# Mutating a minibinder against a DUF934 protein

The target is a DUF934 domain-containing protein from Gammaproteobacteria.

Target sequence: MPKLIKDGILTQNEWQWLVTDEAAPSAEALETGKWIVPFSVYLTLKSEGLGNAKNLGVWLASADNVQDLAPHLKDLNIVGLNFEKFADGRSFSQARIIREQLDFGGEIRVNGDFYQDQMFYLARSGVNAFLIEDDANSESMIESLSDFSDSYQAACDEPQPLFRRRV

Starting binder: SEEELYKRDGQIHYVMMYKRYKIRKEKGEDISEIVEYLREQALKVAEQIGAKNYDKIKELIKNKKYKEAFDILVKELIEYLKENQ

In silico complex, binder last:
């Protein structure tokens, strides 16, 4: 039952995150629900003619090659990133490439093991949606997203989150 | 380039994990996983930035003087990130 912070506000989560090694959603499951699936599962479902932007999204593990996503972005409203806190921060770079290099205007949603200061840097990298634990202090997390004076900006030197640059 | 982007974001991530390590250490909380991460990534980061104290950092890690190693590395890393915006 994860909570969702989207565009700086607590929002209802309508999407199911398919965990690695879970069975792919059936055609019936896609008709009645909205699913974010690993990239390999996404490719399989699309090869079978299943899903569309309204009910099927894709998520990347930190080791996935983000450029492989490029030809699929026109068919997606949502891209997920699995943040692995010990995986060398690759999710930051994936978000930046998807948002800025690949010019994706849809939702970029992060799931996984991240701290509040990492939420701020993810937002600056182009992430606009965060899956958080039910017991998380969502008010504190929302406040951290609006604070542009965090010391991590000194390493990046940018005063505004990337999603605000897309007026 | 993508390789440079990944290096820079990984370096920034290293600083974030170092900050968390210091906070947890001051509170007496469990730091074993964060120390493992910082230790495992230290020489890669030091090499990427051309750390002046590379050999000292390597020796400190070998001798399990982790706090001193991380402090030296992150000081150089922050300076590098400021200079290579």
């Amino acid at each position: 039952m994860p909570k969702l912070i989207k565009d700086g506000i607590l929002t209802q989560n309508e999407w199911q995150w398919l965990v690695t090694d879970e069975a792919a959603p059936s055609a019936e499951a896609l008709e009645t629900g909205k699913w974010i699936v690993p990239f390999s599962v996404y490719l399989t479902l699309k090869s079978e003619g299943l899903g569309n932007a309204k009910n099927l999204g894709v998520w990347l593990a930190s080791a996935d090659n983000v450029q492989d996503l490029a030809p699929h972005l026109k068919d997606l409203n949502i891209v997920g990133l699995n943040f692995e806190k010990f995986a060398d921060g690759r999710s930051f770079s994936q978000a930046r490439i998807i948002r800025e290099q690949l010019d994706f205007g849809g939702e970029i949603r992060v799931n996984g093991d991240f701290y509040q200061d990492q939420m701020f840097y993810l937002a600056r990298s182009g992430v606009n949606a965060f899956l958080i634990e039910d017991d998380a202090n969502s008010e504190s997390m929302i406040e951290s997203l609006s604070d542009f004076s965090d010391s991590y900006q000194a390493a990046c030197d940018e005063p505004q989150p990337l999603f605000r640059r897309r007026v | 380039s993508e390789e440079e982007l990944y290096k820079r974001d990984g370096q920034i991530h290293y600083v974030m994990m170092y900050k968390r390590y210091k906070i947890r250490k001051e509170k007496g909380e469990d730091i074993s996983e964060i120390v493992e991460y910082l230790r495992e990534q230290a020489l890669k980061v030091a090499e990427q930035i051309g750390a002046k104290n590379y050999d000292k950092i390597k020796e400190l890690i070998k001798n399990k003087k982790y706090k001193e190693a991380f402090d030296i590395l992150v000081k150089e890393l922050i300076e590098y990130l400021k200079e290579n915006q």

Every structure and outcome here comes from prediction, not from measurement.

## Isoleucine 12 to leucine

Ile12, in the binder's first helix, rests against target Tyr121 and Cys156. If leucine takes its place, predicted binding falls sharply, and the starting design remains the running best. The variant has no reliable placement on the target. The two side chains are isomers, so shape may matter here beyond hydrophobicity.

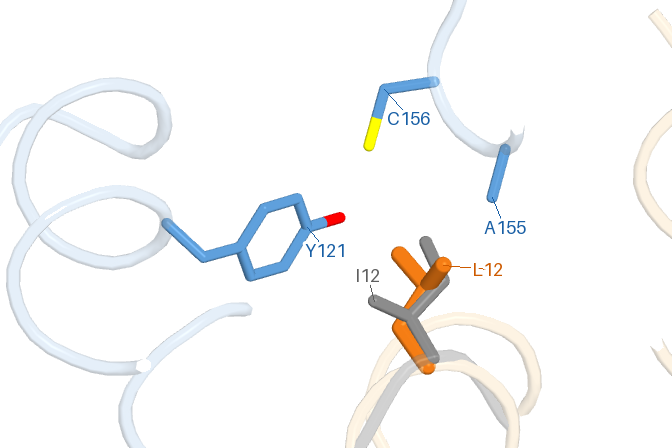
Isoleucine 12 (gray) to leucine (orange), overlaid on the earlier pose, with target Tyr121, Ala155 and Cys156 in blue. Dashes in these pictures mark polar contacts in a single prediction; the discussion ignores those that don't recur across predictions.

## Arginine 24 to isoleucine, glutamate 33 to tyrosine, lysine 82 to alanine

Binder Arg24 touches and hydrogen-bonds to target Tyr115. Glu33, in helix 2, forms a salt bridge with target Lys85 and touches Phe86, while Lys82, in helix 4, has no steady partner. The verdict on this trio is reduced predicted binding. No dependable complex emerges. Losing polar contacts may be the cause, but no single mutation can be blamed.

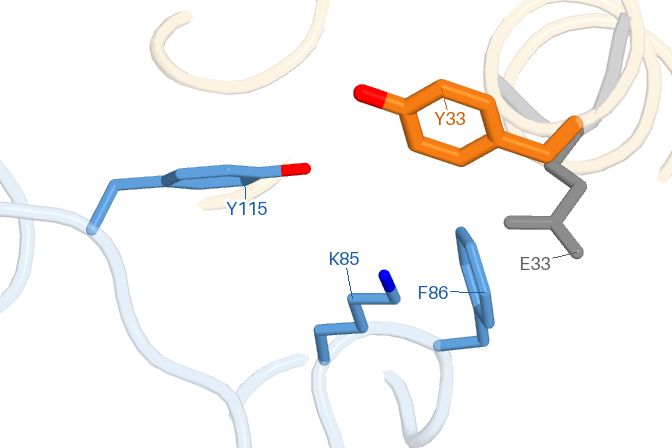
Glutamate 33 to tyrosine, overlaid on the earlier pose, with target Lys85, Phe86 and Tyr115.

## Glutamine 85 to tryptophan

Gln85, at the binder's tail, hydrogen-bonds to the backbone of target Asp157. With tryptophan there, expected affinity is lower than for the running best. The docking becomes uncertain, perhaps because a bulky ring cannot reproduce the bond made by a flexible amide.

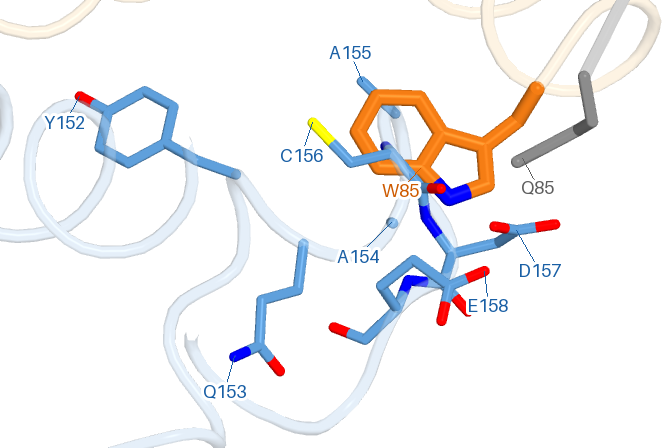
Glutamine 85 to tryptophan, overlaid on the earlier pose, with target Tyr152 through Glu158.

## Lysine 82 to glutamate

This mutation reverses the charge of binder Lys82, which makes no lasting target contact. If it is introduced, predicted binding improves, and the variant becomes the running best. Glu82 only grazes target Phe163, and binder Met16 gains contact with target Asp117. These small changes do not readily explain the gain.

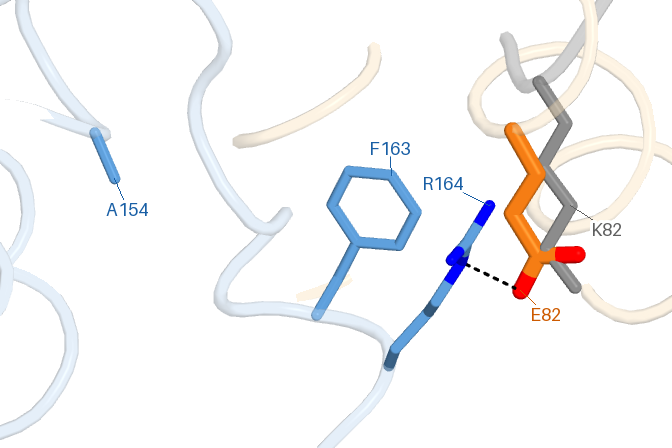
Lysine 82 to glutamate, with target Ala154, Phe163 and Arg164.

## Methionine 17 to valine

Binder Met17, in helix 1, lies against target Phe86. The verdict on valine is greatly reduced predicted binding, with no trustworthy pose. Valine may be too short to reach the ring, and its branching near the backbone is less suited to a helix.

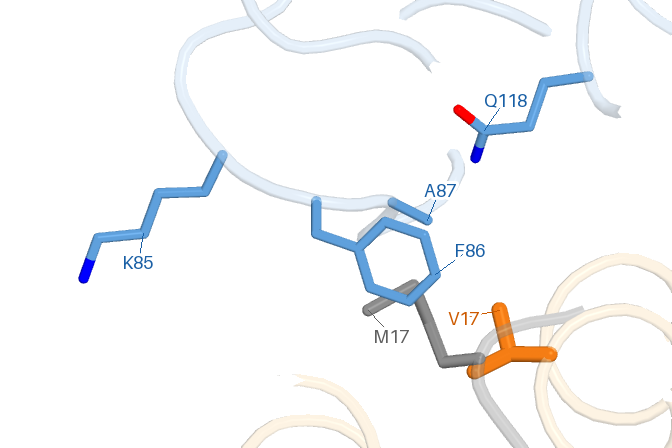
Methionine 17 to valine, with target Lys85, Phe86, Ala87 and Gln118.

## Histidine 13 to tyrosine, isoleucine 23 to glutamate, glutamate 33 to lysine

Binder His13, in helix 1, hydrogen-bonds to the backbone of target Lys85 and Gly89 and touches Asp88, Gly89 and Phe92. Binder Ile23 has no steady partner, and Glu33 touches target Phe86. This variant's expected affinity is higher than that of the running best, so all three mutations carry forward.

Tyr13 nestles among target Phe83, Phe86, Asp88, Gly89 and Phe92 and hydrogen-bonds to the Phe86 backbone. Binder Glu23 still has no steady partner, and Lys33 keeps the Phe86 contact. Binder Tyr37 gains a hydrogen bond to target Asp88, while Met16 loses target Asp117. Better aromatic packing is a plausible reason, though this variant cannot apportion credit.

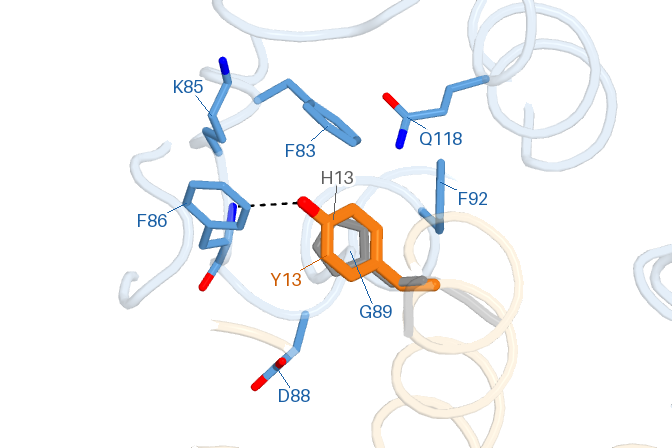
Histidine 13 to tyrosine, with target Phe83, Phe86, Asp88, Gly89 and Phe92.

## Tyrosine 6 to methionine, arginine 20 to leucine, tyrosine 37 to leucine

In helix 1, binder Tyr6 leans on target Arg90, Ser93 and Ile97, while Arg20 touches target Tyr115 and forms a salt bridge with Asp117. In helix 2, Tyr37 meets target Phe86 and Asp88. If all three are replaced, predicted binding is severely impaired. No clear arrangement emerges, and lost rings, lost polar groups or both could be responsible.

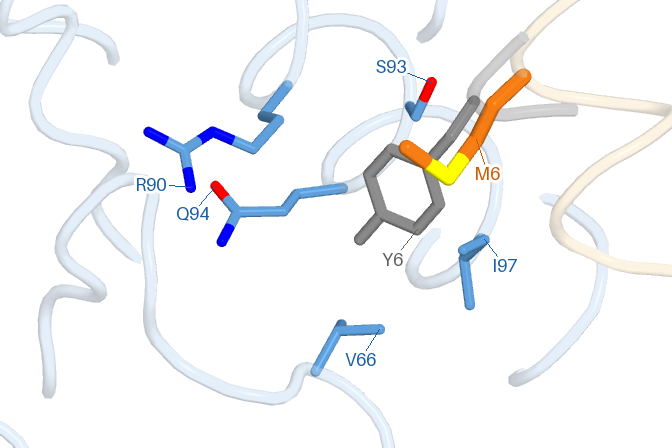
Tyrosine 6 to methionine, with target Arg90, Ser93 and Ile97.

## Tyrosine 13 to alanine

This mutation removes the binder ring lodged among target Phe83, Phe86 and Phe92. The verdict is much weaker predicted binding. Ala13 touches only target Phe92 and Tyr121, and the binder shifts. Its Met17 reaches target Asp117 and Gln118, its Leu5 loses target Arg96 but gains a backbone hydrogen bond to Ser93, and its Glu2 stops packing against target Gln67 and Ile97. The ring probably helps seat the whole helix.

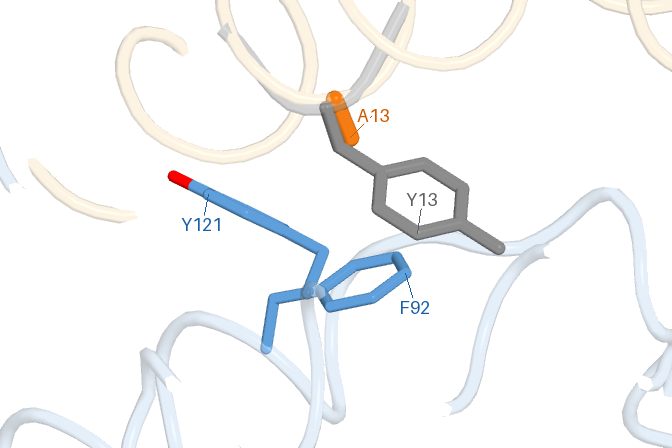
Tyrosine 13 to alanine, with the old binder overlaid on the new pose beside target Phe92 and Tyr121.

## Glutamate 82 to lysine

Binder Glu82 has no steady target contact in the running best. With the original lysine restored, expected affinity is far lower and the placement is unreliable. Glutamate is thus preferred in two backgrounds. Direct contacts do not say why, though long-range electrostatics or effects on the binder's fold are possible.

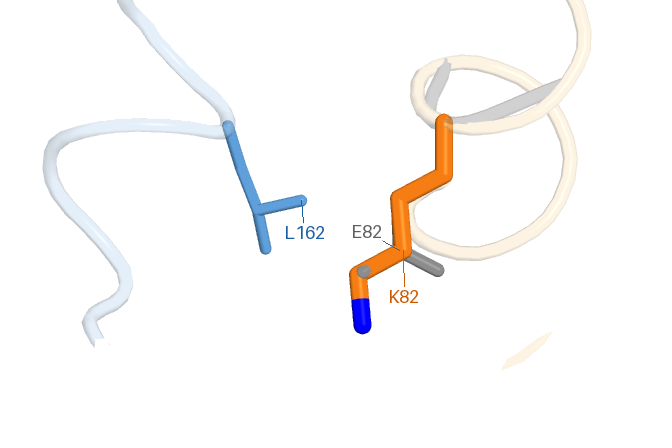
Glutamate 82 to lysine, overlaid on the earlier pose, with target Leu162.

## Tyrosine 13 to histidine

Binder Tyr13, which sits among the target's phenylalanines, reverts while Glu23 and Lys33 stay. If histidine returns, predicted binding weakens. His13 hydrogen-bonds to target Gln118 and the backbone of Lys85, Ala87 and Gly89, but misses Phe83 and Phe86. Binder Tyr37 loses its bond to target Asp88, while Met16 regains target Asp117. This isolates a benefit of tyrosine and suggests that aromatic packing outweighs extra hydrogen bonds here.

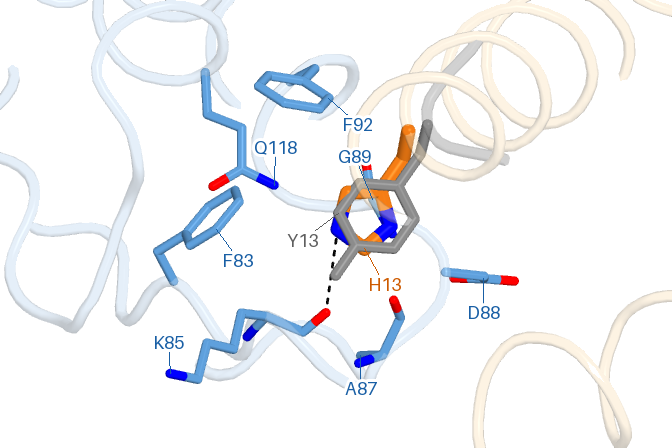
Tyrosine 13 to histidine, with target Phe83, Lys85, Ala87, Gly89 and Gln118.

## Methionine 16 to tyrosine

Binder Met16, in helix 1, fits against target Phe92 and Tyr121. The verdict on tyrosine is a large loss of predicted binding, with no convincing complex. A flexible methionine can probably adapt to these target rings where another rigid ring cannot.

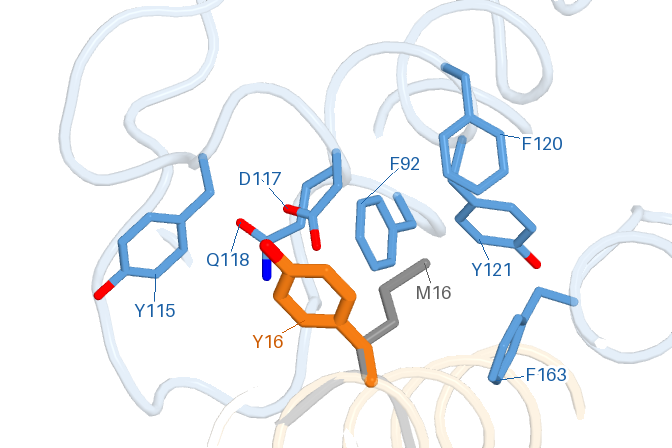
Methionine 16 to tyrosine, overlaid on the earlier pose, with target Phe92, Asp117, Gln118 and Tyr121.

## Tyrosine 37 to leucine

Binder Tyr37 touches target Phe86 and hydrogen-bonds to Asp88. With leucine as the only mutation, expected affinity is far below that of the running best, and the pose is unresolved. Leucine has neither ring nor hydroxyl, suggesting that hydrophobicity alone is not enough here.

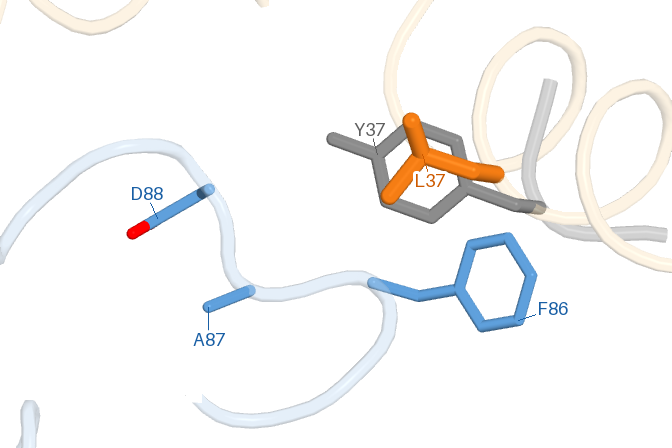
Tyrosine 37 to leucine, with target Phe86, Ala87 and Asp88.

## Aspartate 9 to glutamate, arginine 20 to leucine, tyrosine 37 to arginine

Binder Asp9, in helix 1, hydrogen-bonds to target Ser93 and Tyr121, forms a salt bridge with Arg96 and touches Phe92. Binder Arg20 engages target Tyr115 and Asp117, and Tyr37 engages target Phe86 and Asp88. If these mutations are combined, predicted binding drops steeply, leaving no reliable pose. The longer glutamate may upset a close-fitting polar network, but losing Tyr37 could suffice.

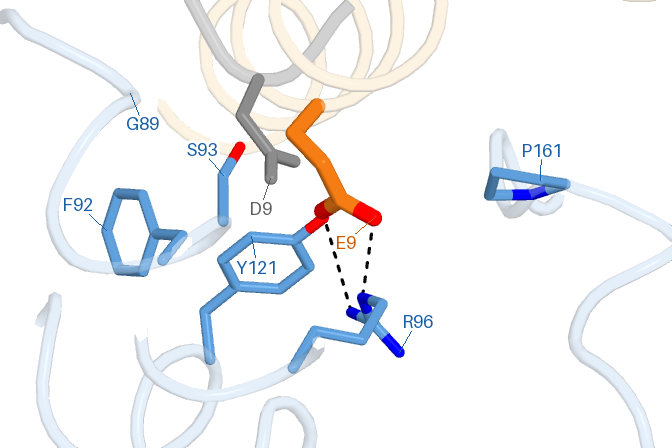
Aspartate 9 to glutamate, with target Phe92, Ser93, Arg96 and Tyr121.

## Aspartate 9 to proline, tyrosine 13 to phenylalanine, methionine 16 to lysine

These binder residues line one face of helix 1, and all touch target Phe92. The verdict on replacing them is greatly reduced predicted binding, without a credible docking. Proline may distort the helix, phenylalanine lacks the hydroxyl to bond with target Phe86, and lysine brings charge to an aromatic patch. Their effects cannot be separated.

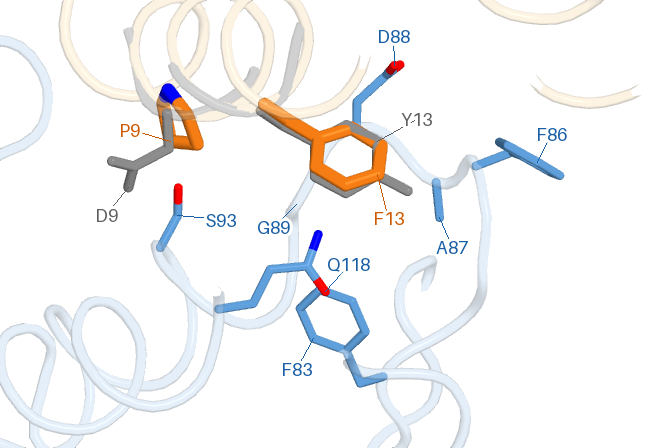
Tyrosine 13 to phenylalanine and aspartate 9 to proline, overlaid on the earlier pose, with target Phe83, Phe86 and Ser93.

## Tyrosine 6 to phenylalanine

Binder Tyr6, beside target Arg90, Ser93 and Ile97, loses only its hydroxyl. Expected affinity is far lower than for the running best, and the placement becomes uncertain. The hydroxyl appears to matter, although it has no steady hydrogen bond to the target that would explain this.

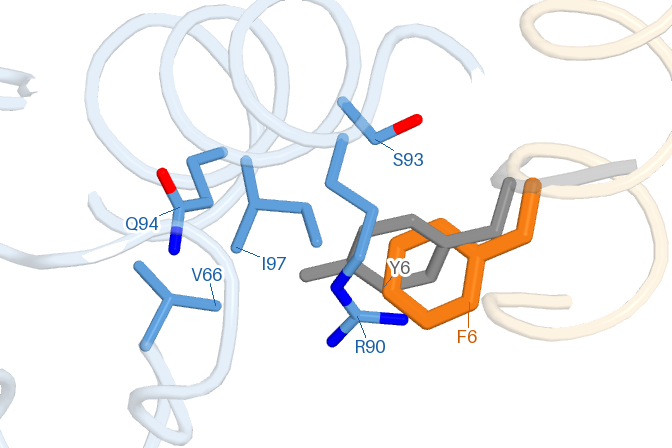
Tyrosine 6 to phenylalanine, with target Arg90, Ser93, Gln94 and Ile97.

## Glutamate 2 to aspartate

Binder Glu2, at the start of helix 1, hydrogen-bonds to target Gln67 and touches both it and Ile97. If the shorter aspartate is introduced, predicted binding improves greatly, giving a new running best. Asp2 keeps the Gln67 bond and Ile97 contact and adds a hydrogen bond to target Gln101. Binder Ile34 also meets target Phe86. The shorter chain probably positions its carboxylate to serve both glutamines.

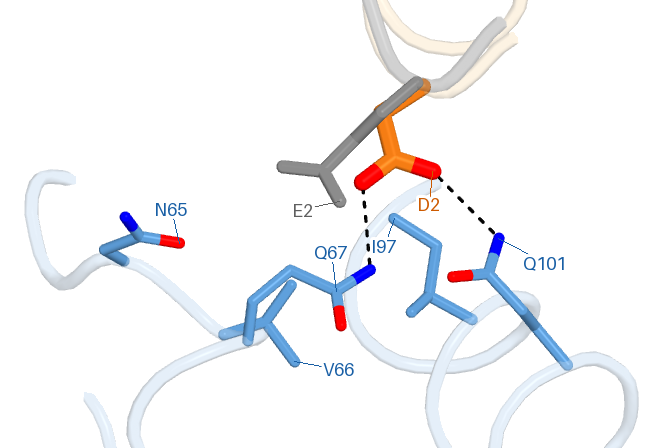
Glutamate 2 to aspartate, with target Gln67, Ile97 and Gln101.

## Tyrosine 6 to tryptophan

Binder Tyr6 still lies against target Arg90, Ser93 and Ile97. The verdict on tryptophan is much weaker predicted binding, with no dependable pose. Since the smaller phenylalanine also loses, the site may need tyrosine's particular combination of size and polar tip.

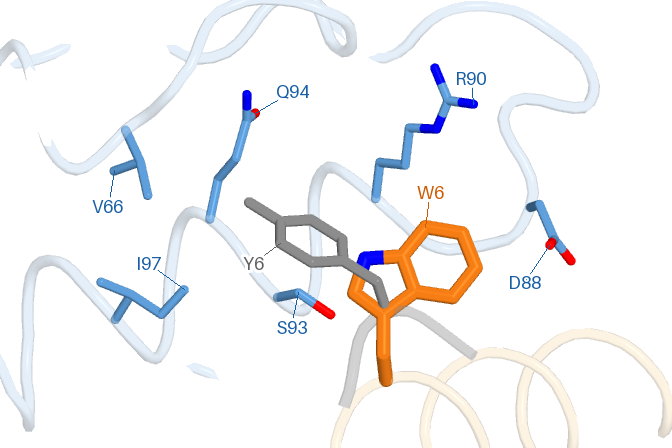
Tyrosine 6 to tryptophan, with target Val66, Arg90, Ser93 and Ile97.

## Tyrosine 6 to leucine, isoleucine 12 to valine, methionine 16 to tyrosine

Binder Tyr6 touches target Arg90, Ser93 and Ile97; Ile12 touches target Tyr121; and Met16 touches target Phe92, Asp117, Gln118 and Tyr121. This variant's expected affinity is far below that of the running best, and its pose is unclear. Tyrosine at 16 and other replacements at 6 already lose on their own, so valine's effect remains unknown.

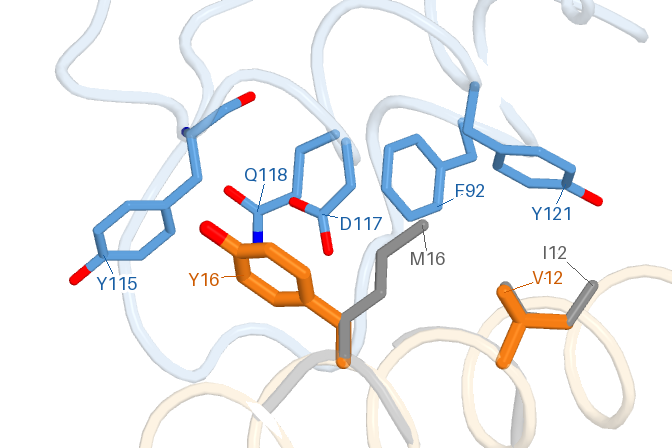
Methionine 16 to tyrosine and isoleucine 12 to valine, overlaid on the earlier pose, with target Phe92, Asp117, Gln118 and Tyr121.

## The overall best design

Best binder: SDEELYKRDGQIYYVMMYKRYKERKEKGEDISKIVEYLREQALKVAEQIGAKNYDKIKELIKNKKYKEAFDILVKELIEYLEENQ

This design carries glutamate 2 to aspartate, histidine 13 to tyrosine, isoleucine 23 to glutamate, glutamate 33 to lysine and lysine 82 to glutamate. Its interface is modelled with confidence, and its predicted binding is far better than that of the starting design.

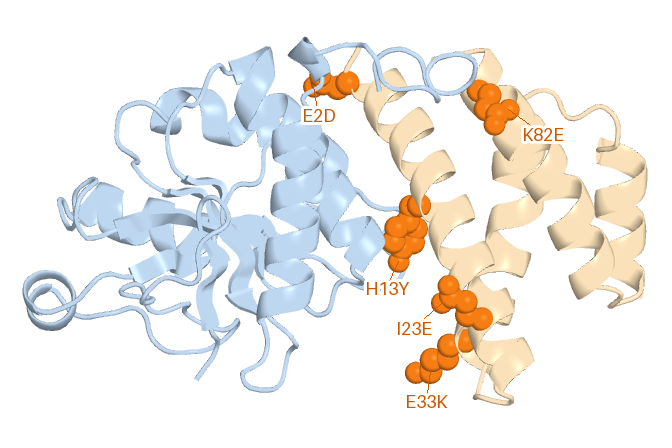
The whole final complex, with the target pale blue, the binder pale orange and side chains that differ from the start as orange spheres.

## What this target wants from a binder

The predictions favor an interface carried mainly by helix 1. They prefer a short acid at binder position 2, bridging target Gln67 and Gln101, and tyrosines at 6, against target Arg90, Ser93 and Ile97, and at 13, among target Phe83, Phe86 and Phe92. They also favor isoleucine at 12 and flexible methionines at 16 and 17 against the target's rings. Binder Asp9 and Arg20 look worth keeping, though neither is tested alone.

Beyond that helix, the predictions favor tyrosine at 37, meeting target Phe86 and Asp88, and glutamate over lysine at 82, for reasons the contacts leave open.

They disfavor smaller side chains at binder positions 13, 17 and 37, and bulky rings at 16 and 85. Even conservative swaps deserve caution: leucine at 12 and phenylalanine at 6 each bring a large predicted loss.